Scientist: The starting design is a nanobody against an ABM domain-containing protein from Nostoc sp., with each chain numbered sequentially.

Target: MAVTLIAVFEVPWEVVDRFLAEWNEDKDFMIRQPGFIDGTLYRSAQTDAHFRFVNVARWEREDDWRDALRAGYEERRERGIDRMADWQARGITVTATVYDPALQY

Nanobody: QVQLQESGGGLVQAGGSLRLSCAKSGRGYNVRAFGWFRQAPGKEREFVAAIIWSDGSTNYADSVKGRFTILRDKGMNTAYLQMNSLEPEDTAVYYCAARAKRRGGSRYTEFWGQGTQVTVSS

Computed backbone of the complex, before any changes:
């Protein structure tokens, strides 16, 4: 059964363009990984929303997502990039959790 | 206490230019960034431009790229918005914002100005 990944991002308004460019680069790696189905990054319609961006993506299995995430961290590390540290220094936070549907309507 | 004072708004013809200023007063805070936002009647406030105080890097809303430039003068604690090639849809109240942290503190606070009206006539 496919799983839904939801990631919520706090992104200060002064670093939005940089965040989007970096996120888009990292997304290009992730969509090539085994088990990726589809996804959308949503931007808040409200300028003062706590979570400025939300990513909703589907994966065939949770382990496929975890393996892809690990591979992405290793690929960036080989290029001398520590995305999480860079984002944390800019005030960007991310929380990602895998979900199953509880109710459909 | 930090206060932000906008100035430079007014009425301008389409195709014209205007320069807004935002002066910060008050001590005890380290500024991370200044930004400009705008709100037209009946619309949500929208981001226009931002500048990171330490290194001068900028970002812009797509609707103003190539026409607007945010600038800083660290010595005057002032940010500017140079607005060129103005269009009637740029008509809005423009707000200055700053993200700043109290010296010795760990949390950023947002400060906002009162706004200055920009009206672009055709």
């Amino acid at each position: 059964m496919a799983v839904t990944l939801i990631a919520v991002f706090e992104v200060p308004w002064e670093v939005v363009d940089r965040f989007l460019a970096e996120w888009n680069e990292d997304k290009d790696f992730m969509i090539r990984q085994p088990g990726f189905i589809d996804g959308t990054l949503y931007r808040s319609a409200q300028t003062d929303a706590h979570f400025r961006f939300v990513n909703v993506a589907r994966w065939e299995r949770e382990d496929d997502w975890r393996d892809a995430l690990r591979a992405g961290y290793e690929e960036r590390r080989e290029r001398g990039i520590d995305r999480m540290a860079d984002w944390q220094a800019r005030g960007i936070t991310v929380t990602a959790t895998v979900y199953d549907p509880a109710l459909q309507y | 206490q930090v206060q932000l004072q906008e100035s430079g708004g007014g009425l301008v013809q389409a195709g014209g230019s205007l320069r807004l200023s935002c002066a910060k007063s008050g001590r005890g805070y380290n500024v991370r960034a200044f930004g400009w936002f705008r709100q037209a009647p009946g619309k949500e406030r929208e981001f226009v431009a931002a500048i990171i105080w330490s290194d001068g890097s900028t970002n812009y809303a797509d609707s103003v790229k190539g026409r607007f430039t945010i600038l800083r003068d660290k010595g005057m604690n002032t940010a500017y918005l140079q607005m060129n090639s103005l269009e009637p849809e740029d008509t809005a109240v423009y707000y200055c914002a700053a993200r700043a942290k109290r010296r010795g503190g760990s949390r950023y606070t947002e400060f906002w100005g009162q706004g200055t009206q920009v009206t672009v006539s055709s």

How does it sit?

Colleague: The structures are modelled, so every effect on binding is a prediction, not a measurement. The nanobody gathers around a target loop, with Phe37, Phe47, Ala50, Ala97 and Arg99 against the target's Trp13. Its Arg32 and Arg99 form salt bridges with the neighboring Glu14.

Scientist: The first trial changes arginine 32 to proline and phenylalanine 34 to leucine, in CDR1. Besides its salt bridge, Arg32 hydrogen-bonds to the target's Arg90 backbone, while Phe34 grazes Trp13. What happens?

Colleague: The pair is predicted to be damaging, and no reliable pose emerges. Proline cannot supply arginine's charge or hydrogen bonds, which may contribute.

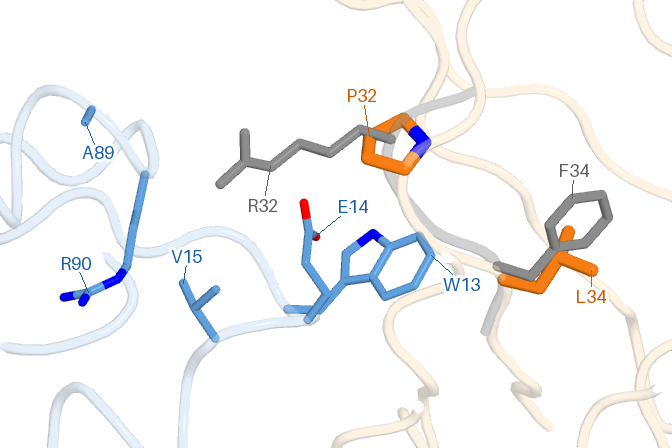
Arginine 32 to proline and phenylalanine 34 to leucine near the target's Trp13, Glu14 and Arg90, with old side chains gray, new ones orange and target residues blue. Here and below, any dashes link polar atoms that lie close in one sampled model; the discussion ignores those that don't recur across predictions.

Scientist: What about arginine 32 to lysine, glycine 35 to serine and asparagine 59 to tyrosine? Gly35 brushes the target's Trp13, and Asn59, in CDR2, rests against Asp17.

Colleague: That is a much poorer predicted binder, with no dependable placement. Lysine keeps the charge, so crowding at 35 or 59 is a plausible cause. The starting design remains the working design.

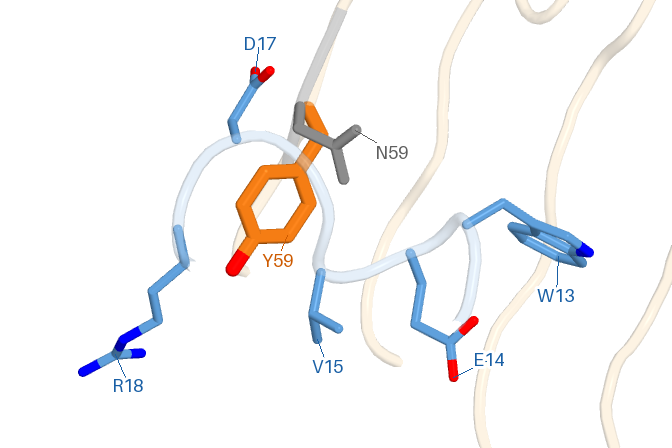
Asparagine 59 to tyrosine, overlaid on the earlier pose near the target's Glu14 and Asp17.

Scientist: Take isoleucine 52 to alanine, threonine 58 to isoleucine and asparagine 59 to serine, all in CDR2. Ile52 lies against the target's Glu14, Asn59 against Asp17, and Thr58 has no consistent partner.

Colleague: Together they are expected to help, and they enter the working design. Ala52 still meets Glu14, Ile58 skims Asp17, and Ser59 hydrogen-bonds to the backbone of Glu14, Val16 and Asp17. Arg32 loses its salt bridge, but the nanobody's Asp55 now pairs with the target's Arg18 and Arg90, and its Lys65 with Asp17. Smaller side chains may let CDR2 settle closer.

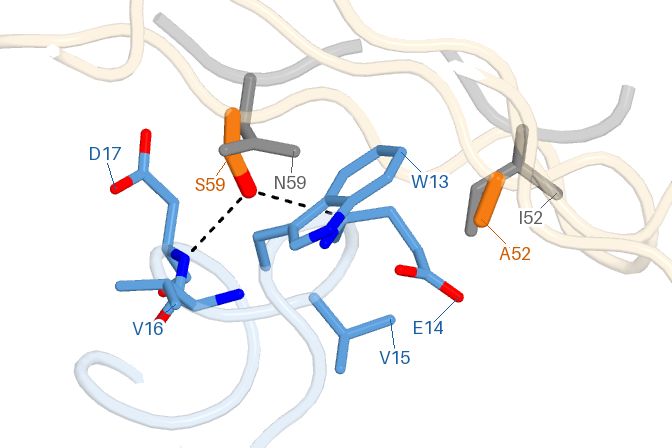
Asparagine 59 to serine and isoleucine 52 to alanine beside the target's Glu14, Val16 and Asp17.

Scientist: And alanine 52 to histidine with arginine 99 to tyrosine? Both touch the target's Glu14. Arg99, in CDR3, forms a salt bridge with it and also lies along Pro12 and Trp13.

Colleague: By the model, this variant is far less likely to bind. Its position is unresolved, perhaps because it gives up a charge pair and adds bulk beside Glu14.

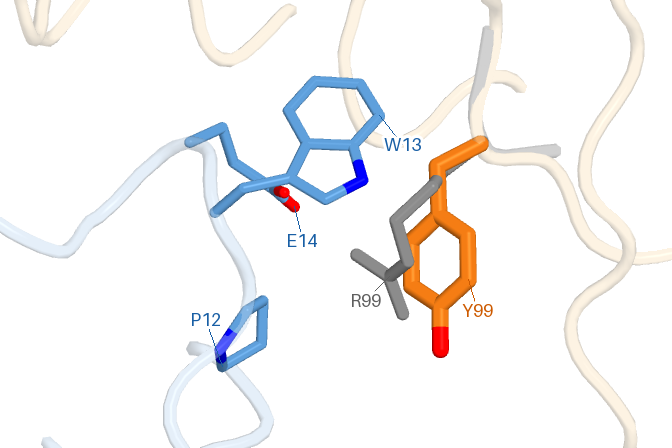
Arginine 99 to tyrosine, overlaid on the earlier pose by the target's Pro12, Trp13 and Glu14.

Scientist: In CDR3, neither Arg103 nor Thr109 has a stable target contact. How do arginine 103 to proline and threonine 109 to tyrosine fare?

Colleague: They are predicted to be advantageous, and both carry forward. Pro103 makes no steady contact, but Tyr109 leans on the target's Trp13 and hydrogen-bonds to Glu14. The nanobody's Ala33, Ala97 and Arg99 let go of Trp13, while Ser59 reaches its backbone and Asp62 pairs with the target's Arg43. Tyrosine's ring and hydroxyl seem suited to this spot, though proline could also contribute by stiffening the loop.

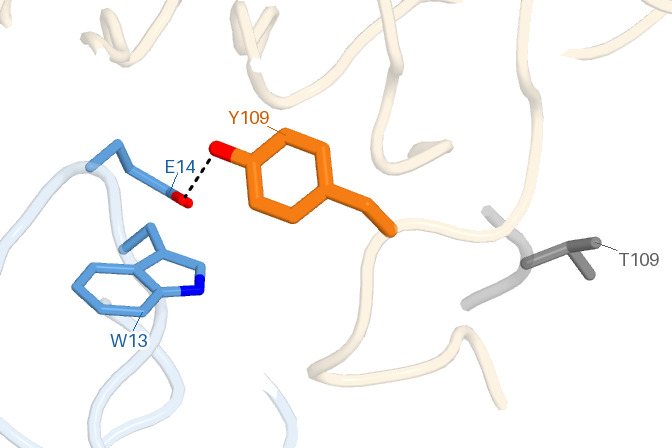
Threonine 109 to tyrosine by the target's Trp13 and Glu14, with the old nanobody overlaid on the new pose.

Scientist: Suppose we change isoleucine 58 to arginine and tyrosine 109 to tryptophan. Ile58 only skims the target's Glu14 and Asp17, while Tyr109 engages Trp13 and Glu14.

Colleague: That is expected to hurt badly, and the model finds no convincing arrangement. Tryptophan is larger and lacks the hydroxyl, though Arg58 may be responsible too.

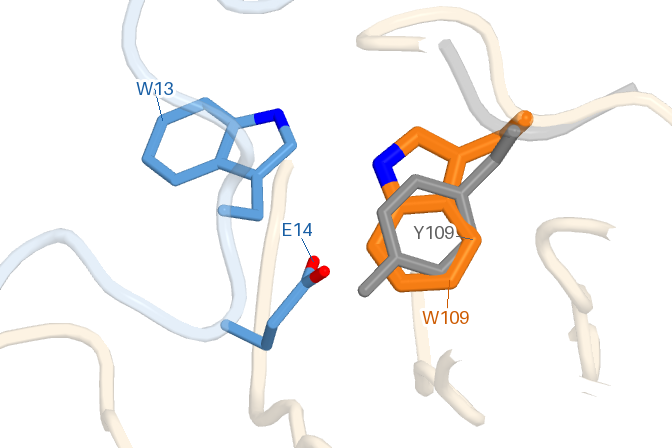
Tyrosine 109 to tryptophan, overlaid on the earlier pose beside the target's Trp13 and Glu14.

Scientist: What of serine 57 to glycine and serine 59 to glycine? Ser57 hydrogen-bonds to the target's Arg18, and Ser59 to the backbone of Trp13, Glu14, Val16 and Asp17.

Colleague: Predicted binding is much poorer, without a trustworthy pose. Glycines remove the hydroxyls and may loosen CDR2, so smallness alone seems insufficient.

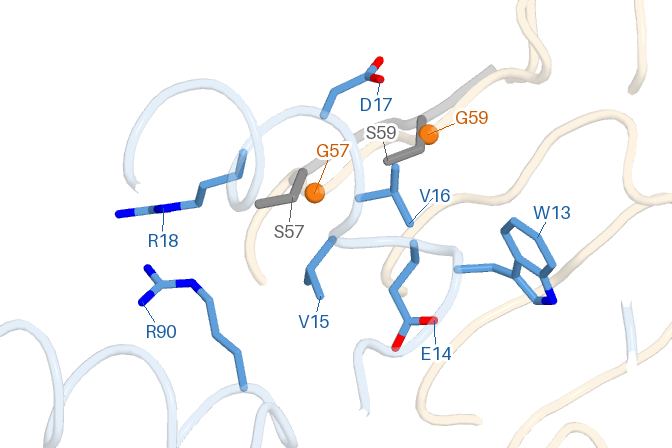
Serine 57 to glycine and serine 59 to glycine near the target's Glu14, Asp17 and Arg18.

Scientist: Another trial combines alanine 33 to valine with serine 59 to asparagine. Ala33 sits against the target's Glu14, and Ser59 has those backbone bonds.

Colleague: The combination is predicted to be severely damaging. No clear pose forms, and I suspect the larger side chains leave too little room around Glu14.

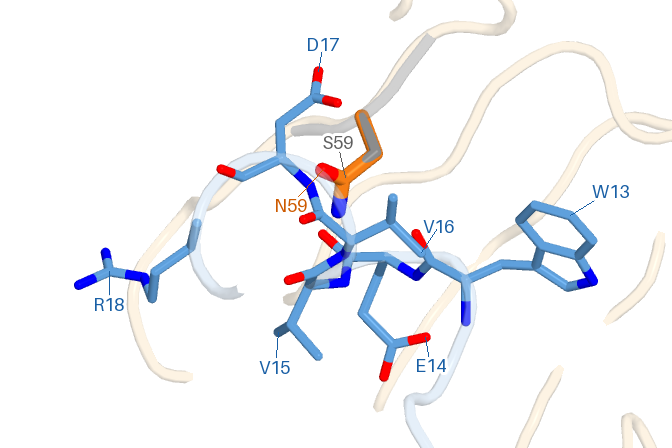
Serine 59 to asparagine, overlaid on the earlier pose along the target's Trp13 through Arg18.

Scientist: Consider aspartate 55 to asparagine, serine 59 to isoleucine and tyrosine 108 to phenylalanine. Asp55 pairs with the target's Arg18 and Arg90, Ser59 holds its backbone, and Tyr108 hydrogen-bonds to Glu10 and His50.

Colleague: The model makes binding far less likely and cannot place the nanobody reliably. Each mutation removes a charge or hydroxyl, so none can be singled out.

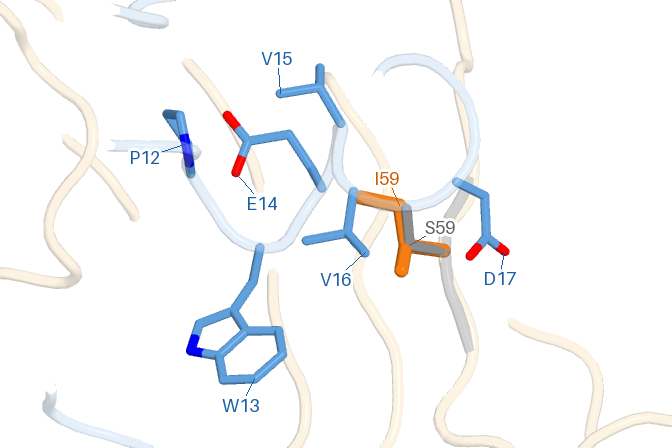
Serine 59 to isoleucine, overlaid on the earlier pose near the target's Trp13, Glu14 and Asp17.

Scientist: How about arginine 32 to tyrosine and arginine 107 to lysine? Arg32 now just brushes the target's Ala89. Arg107, in CDR3, lies across Glu10, Gly91 and Thr93, hydrogen-bonding to the Gly91 backbone.

Colleague: These are predicted to be tolerated, with little change, and the working design stays as it is. Tyr32 has no steady partner, and Lys107 touches the same patch and Pro12 only lightly. A long, positive side chain may be enough near Glu10.

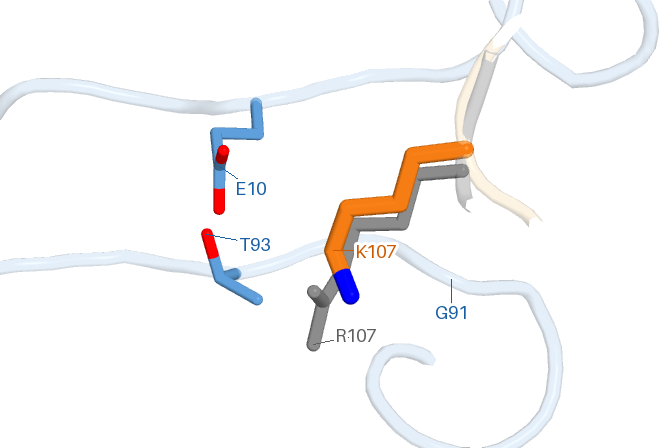
Arginine 107 to lysine near the target's Glu10, Gly91 and Thr93.

Scientist: And serine 59 to asparagine with tyrosine 109 to threonine? That restores the starting residues where Ser59 bonds to the target's backbone and Tyr109 meets Trp13 and Glu14.

Colleague: Reverting both is expected to hurt greatly and leaves the pose uncertain. That suggests at least one of them matters to the earlier gains.

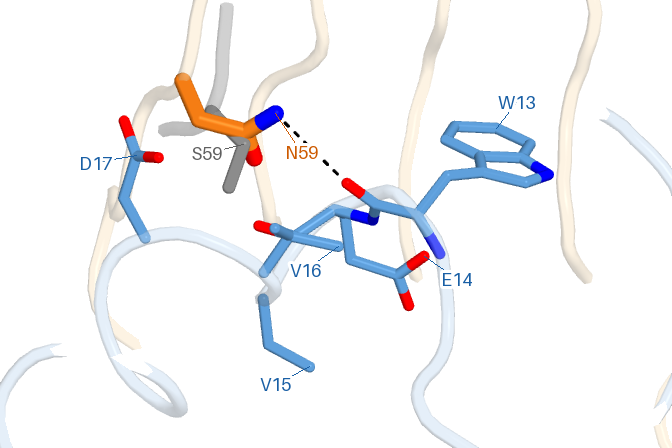
Serine 59 to asparagine beside the target's Trp13 through Asp17.

Scientist: At the same positions, with the same contacts at stake, what about serine 59 to tyrosine and tyrosine 109 to leucine?

Colleague: This is a far poorer predicted binder, lacking a settled pose. Tyrosine is probably too long to put its hydroxyl where serine's sits, and leucine's side chain cannot hydrogen-bond to the target's Glu14.

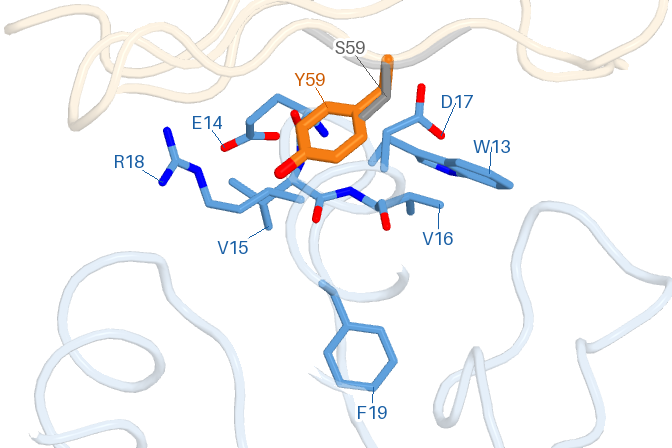
Serine 59 to tyrosine, overlaid on the earlier pose along the target's Trp13 through Phe19.

Scientist: Now take alanine 52 to valine, aspartate 55 to serine and tyrosine 108 to asparagine. Ala52 touches the target's Glu14, Asp55 pairs with Arg18 and Arg90, and Tyr108 bonds to Glu10 and His50.

Colleague: The set is predicted to be very damaging, with no credible pose. Losing the charge at 55 is again a candidate cause, though the other mutations cloud that reading.

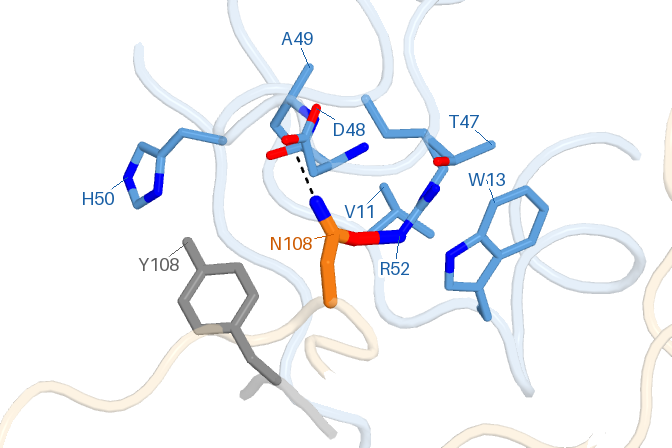
Tyrosine 108 to asparagine near the target's Trp13, Thr47 and His50.

Scientist: What follows from alanine 50 to tyrosine, isoleucine 58 to histidine and arginine 107 to tyrosine? Ala50 nestles against the target's Trp13 and Glu14, Ile58 grazes Glu14 and Asp17, and Arg107 covers Glu10, Gly91 and Thr93.

Colleague: Binding becomes much less likely, by the model, and the placement is unclear. A ring may not fit at 50, and tyrosine at 107 lacks the charge that lysine preserves.

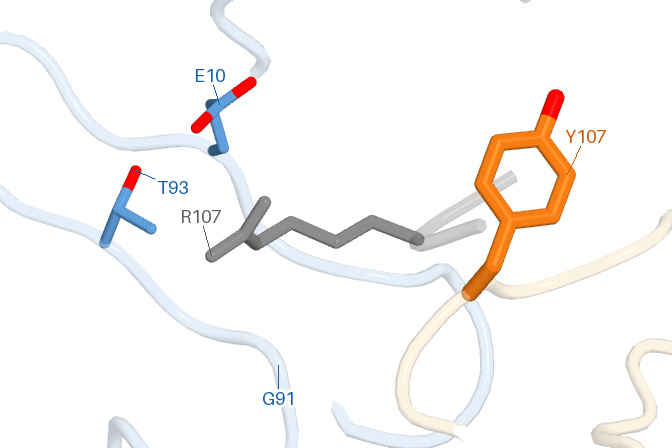
Arginine 107 to tyrosine, overlaid on the earlier pose by the target's Glu10, Gly91 and Thr93.

Scientist: Neither Phe34 in CDR1 nor Trp53 in CDR2 touches the target consistently now. What do phenylalanine 34 to tyrosine and tryptophan 53 to valine do?

Colleague: They give a better predicted binder, which becomes the working design. Neither new residue gains a steady contact, and Arg107 loses its bond to the target's Gly91, so the contacts don't explain the gain.

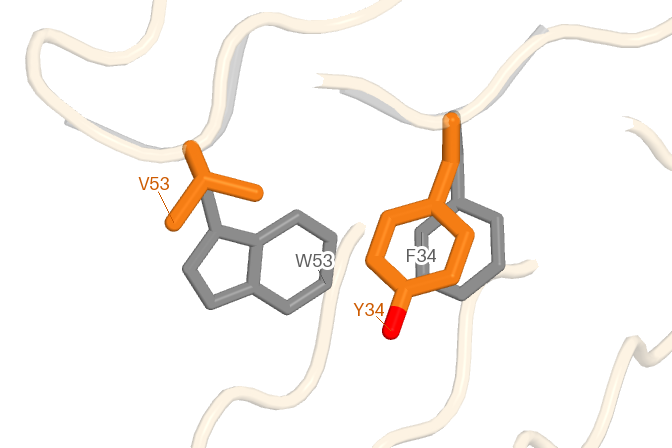
Phenylalanine 34 to tyrosine and tryptophan 53 to valine, with no target residue close enough to draw.

Scientist: And arginine 32 to leucine with tyrosine 108 to glutamine? Here Arg32 hydrogen-bonds to the target's Ala89 backbone, and Tyr108 to His50.

Colleague: The pair is expected to help and is kept. Neither replacement holds a steady contact, but Arg107 regains its bond to the target's Gly91. The reason for the gain is unclear, though the old bonds at 32 and 108 appear dispensable in this design.

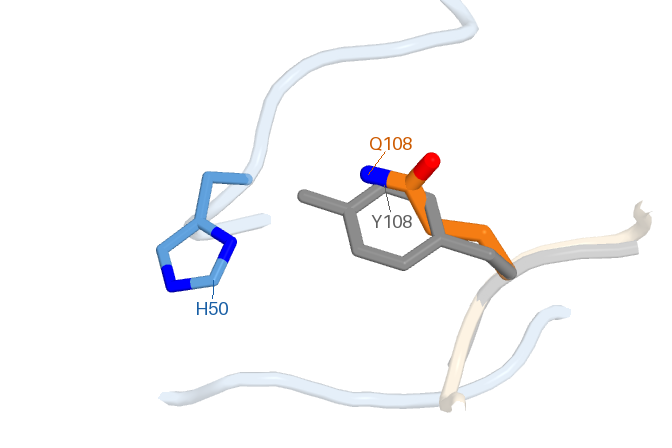
Tyrosine 108 to glutamine near the target's His50.

Scientist: Which design comes out best overall?

Colleague: This one, a far better predicted binder than the start, although its modelled interface is only moderately certain. It carries Leu32, Tyr34, Ala52, Val53, Ile58, Ser59, Pro103, Gln108 and Tyr109.

Its sequence: QVQLQESGGGLVQAGGSLRLSCAKSGRGYNVLAYGWFRQAPGKEREFVAAIAVSDGSISYADSVKGRFTILRDKGMNTAYLQMNSLEPEDTAVYYCAARAKRPGGSRQYEFWGQGTQVTVSS

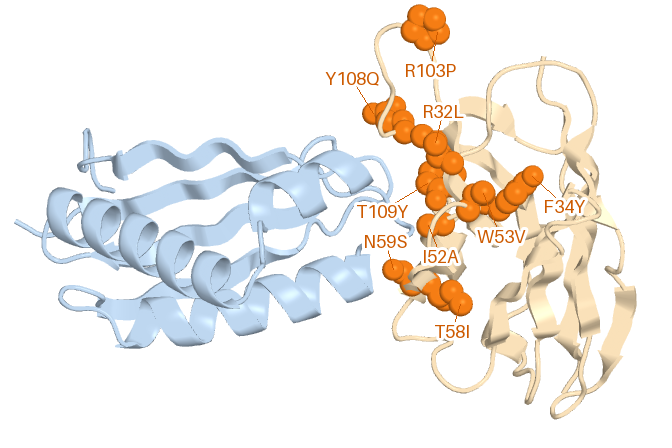
The final complex, with the target pale blue, the nanobody pale orange and side chains that differ from the start as orange spheres.

Scientist: So what does this target want from a binder?

Colleague: The predictions favor enclosing its Trp13 and Glu14. Trp13 takes aromatic neighbors, the nanobody's Phe37, Phe47 and Tyr109. Glu14 takes a positive charge from Arg99, a hydrogen bond from Tyr109, and small alanines at 33, 50 and 52. Serine at 59 suits the exposed backbone where the target's loop enters a helix.

Around that core, they favor complementary charges: the nanobody's Asp55 against the target's Arg18 and Arg90, Lys65 against Asp17, Asp62 against Arg43, and arginine or lysine at 107 near Glu10. Ser57 adds a hydrogen bond to Arg18.

They argue against bulk at those alanines, removing the charges at 55 or 99, and replacing Ser59 or Tyr109. Because mutations always come in groups here, each single-position preference remains an inference.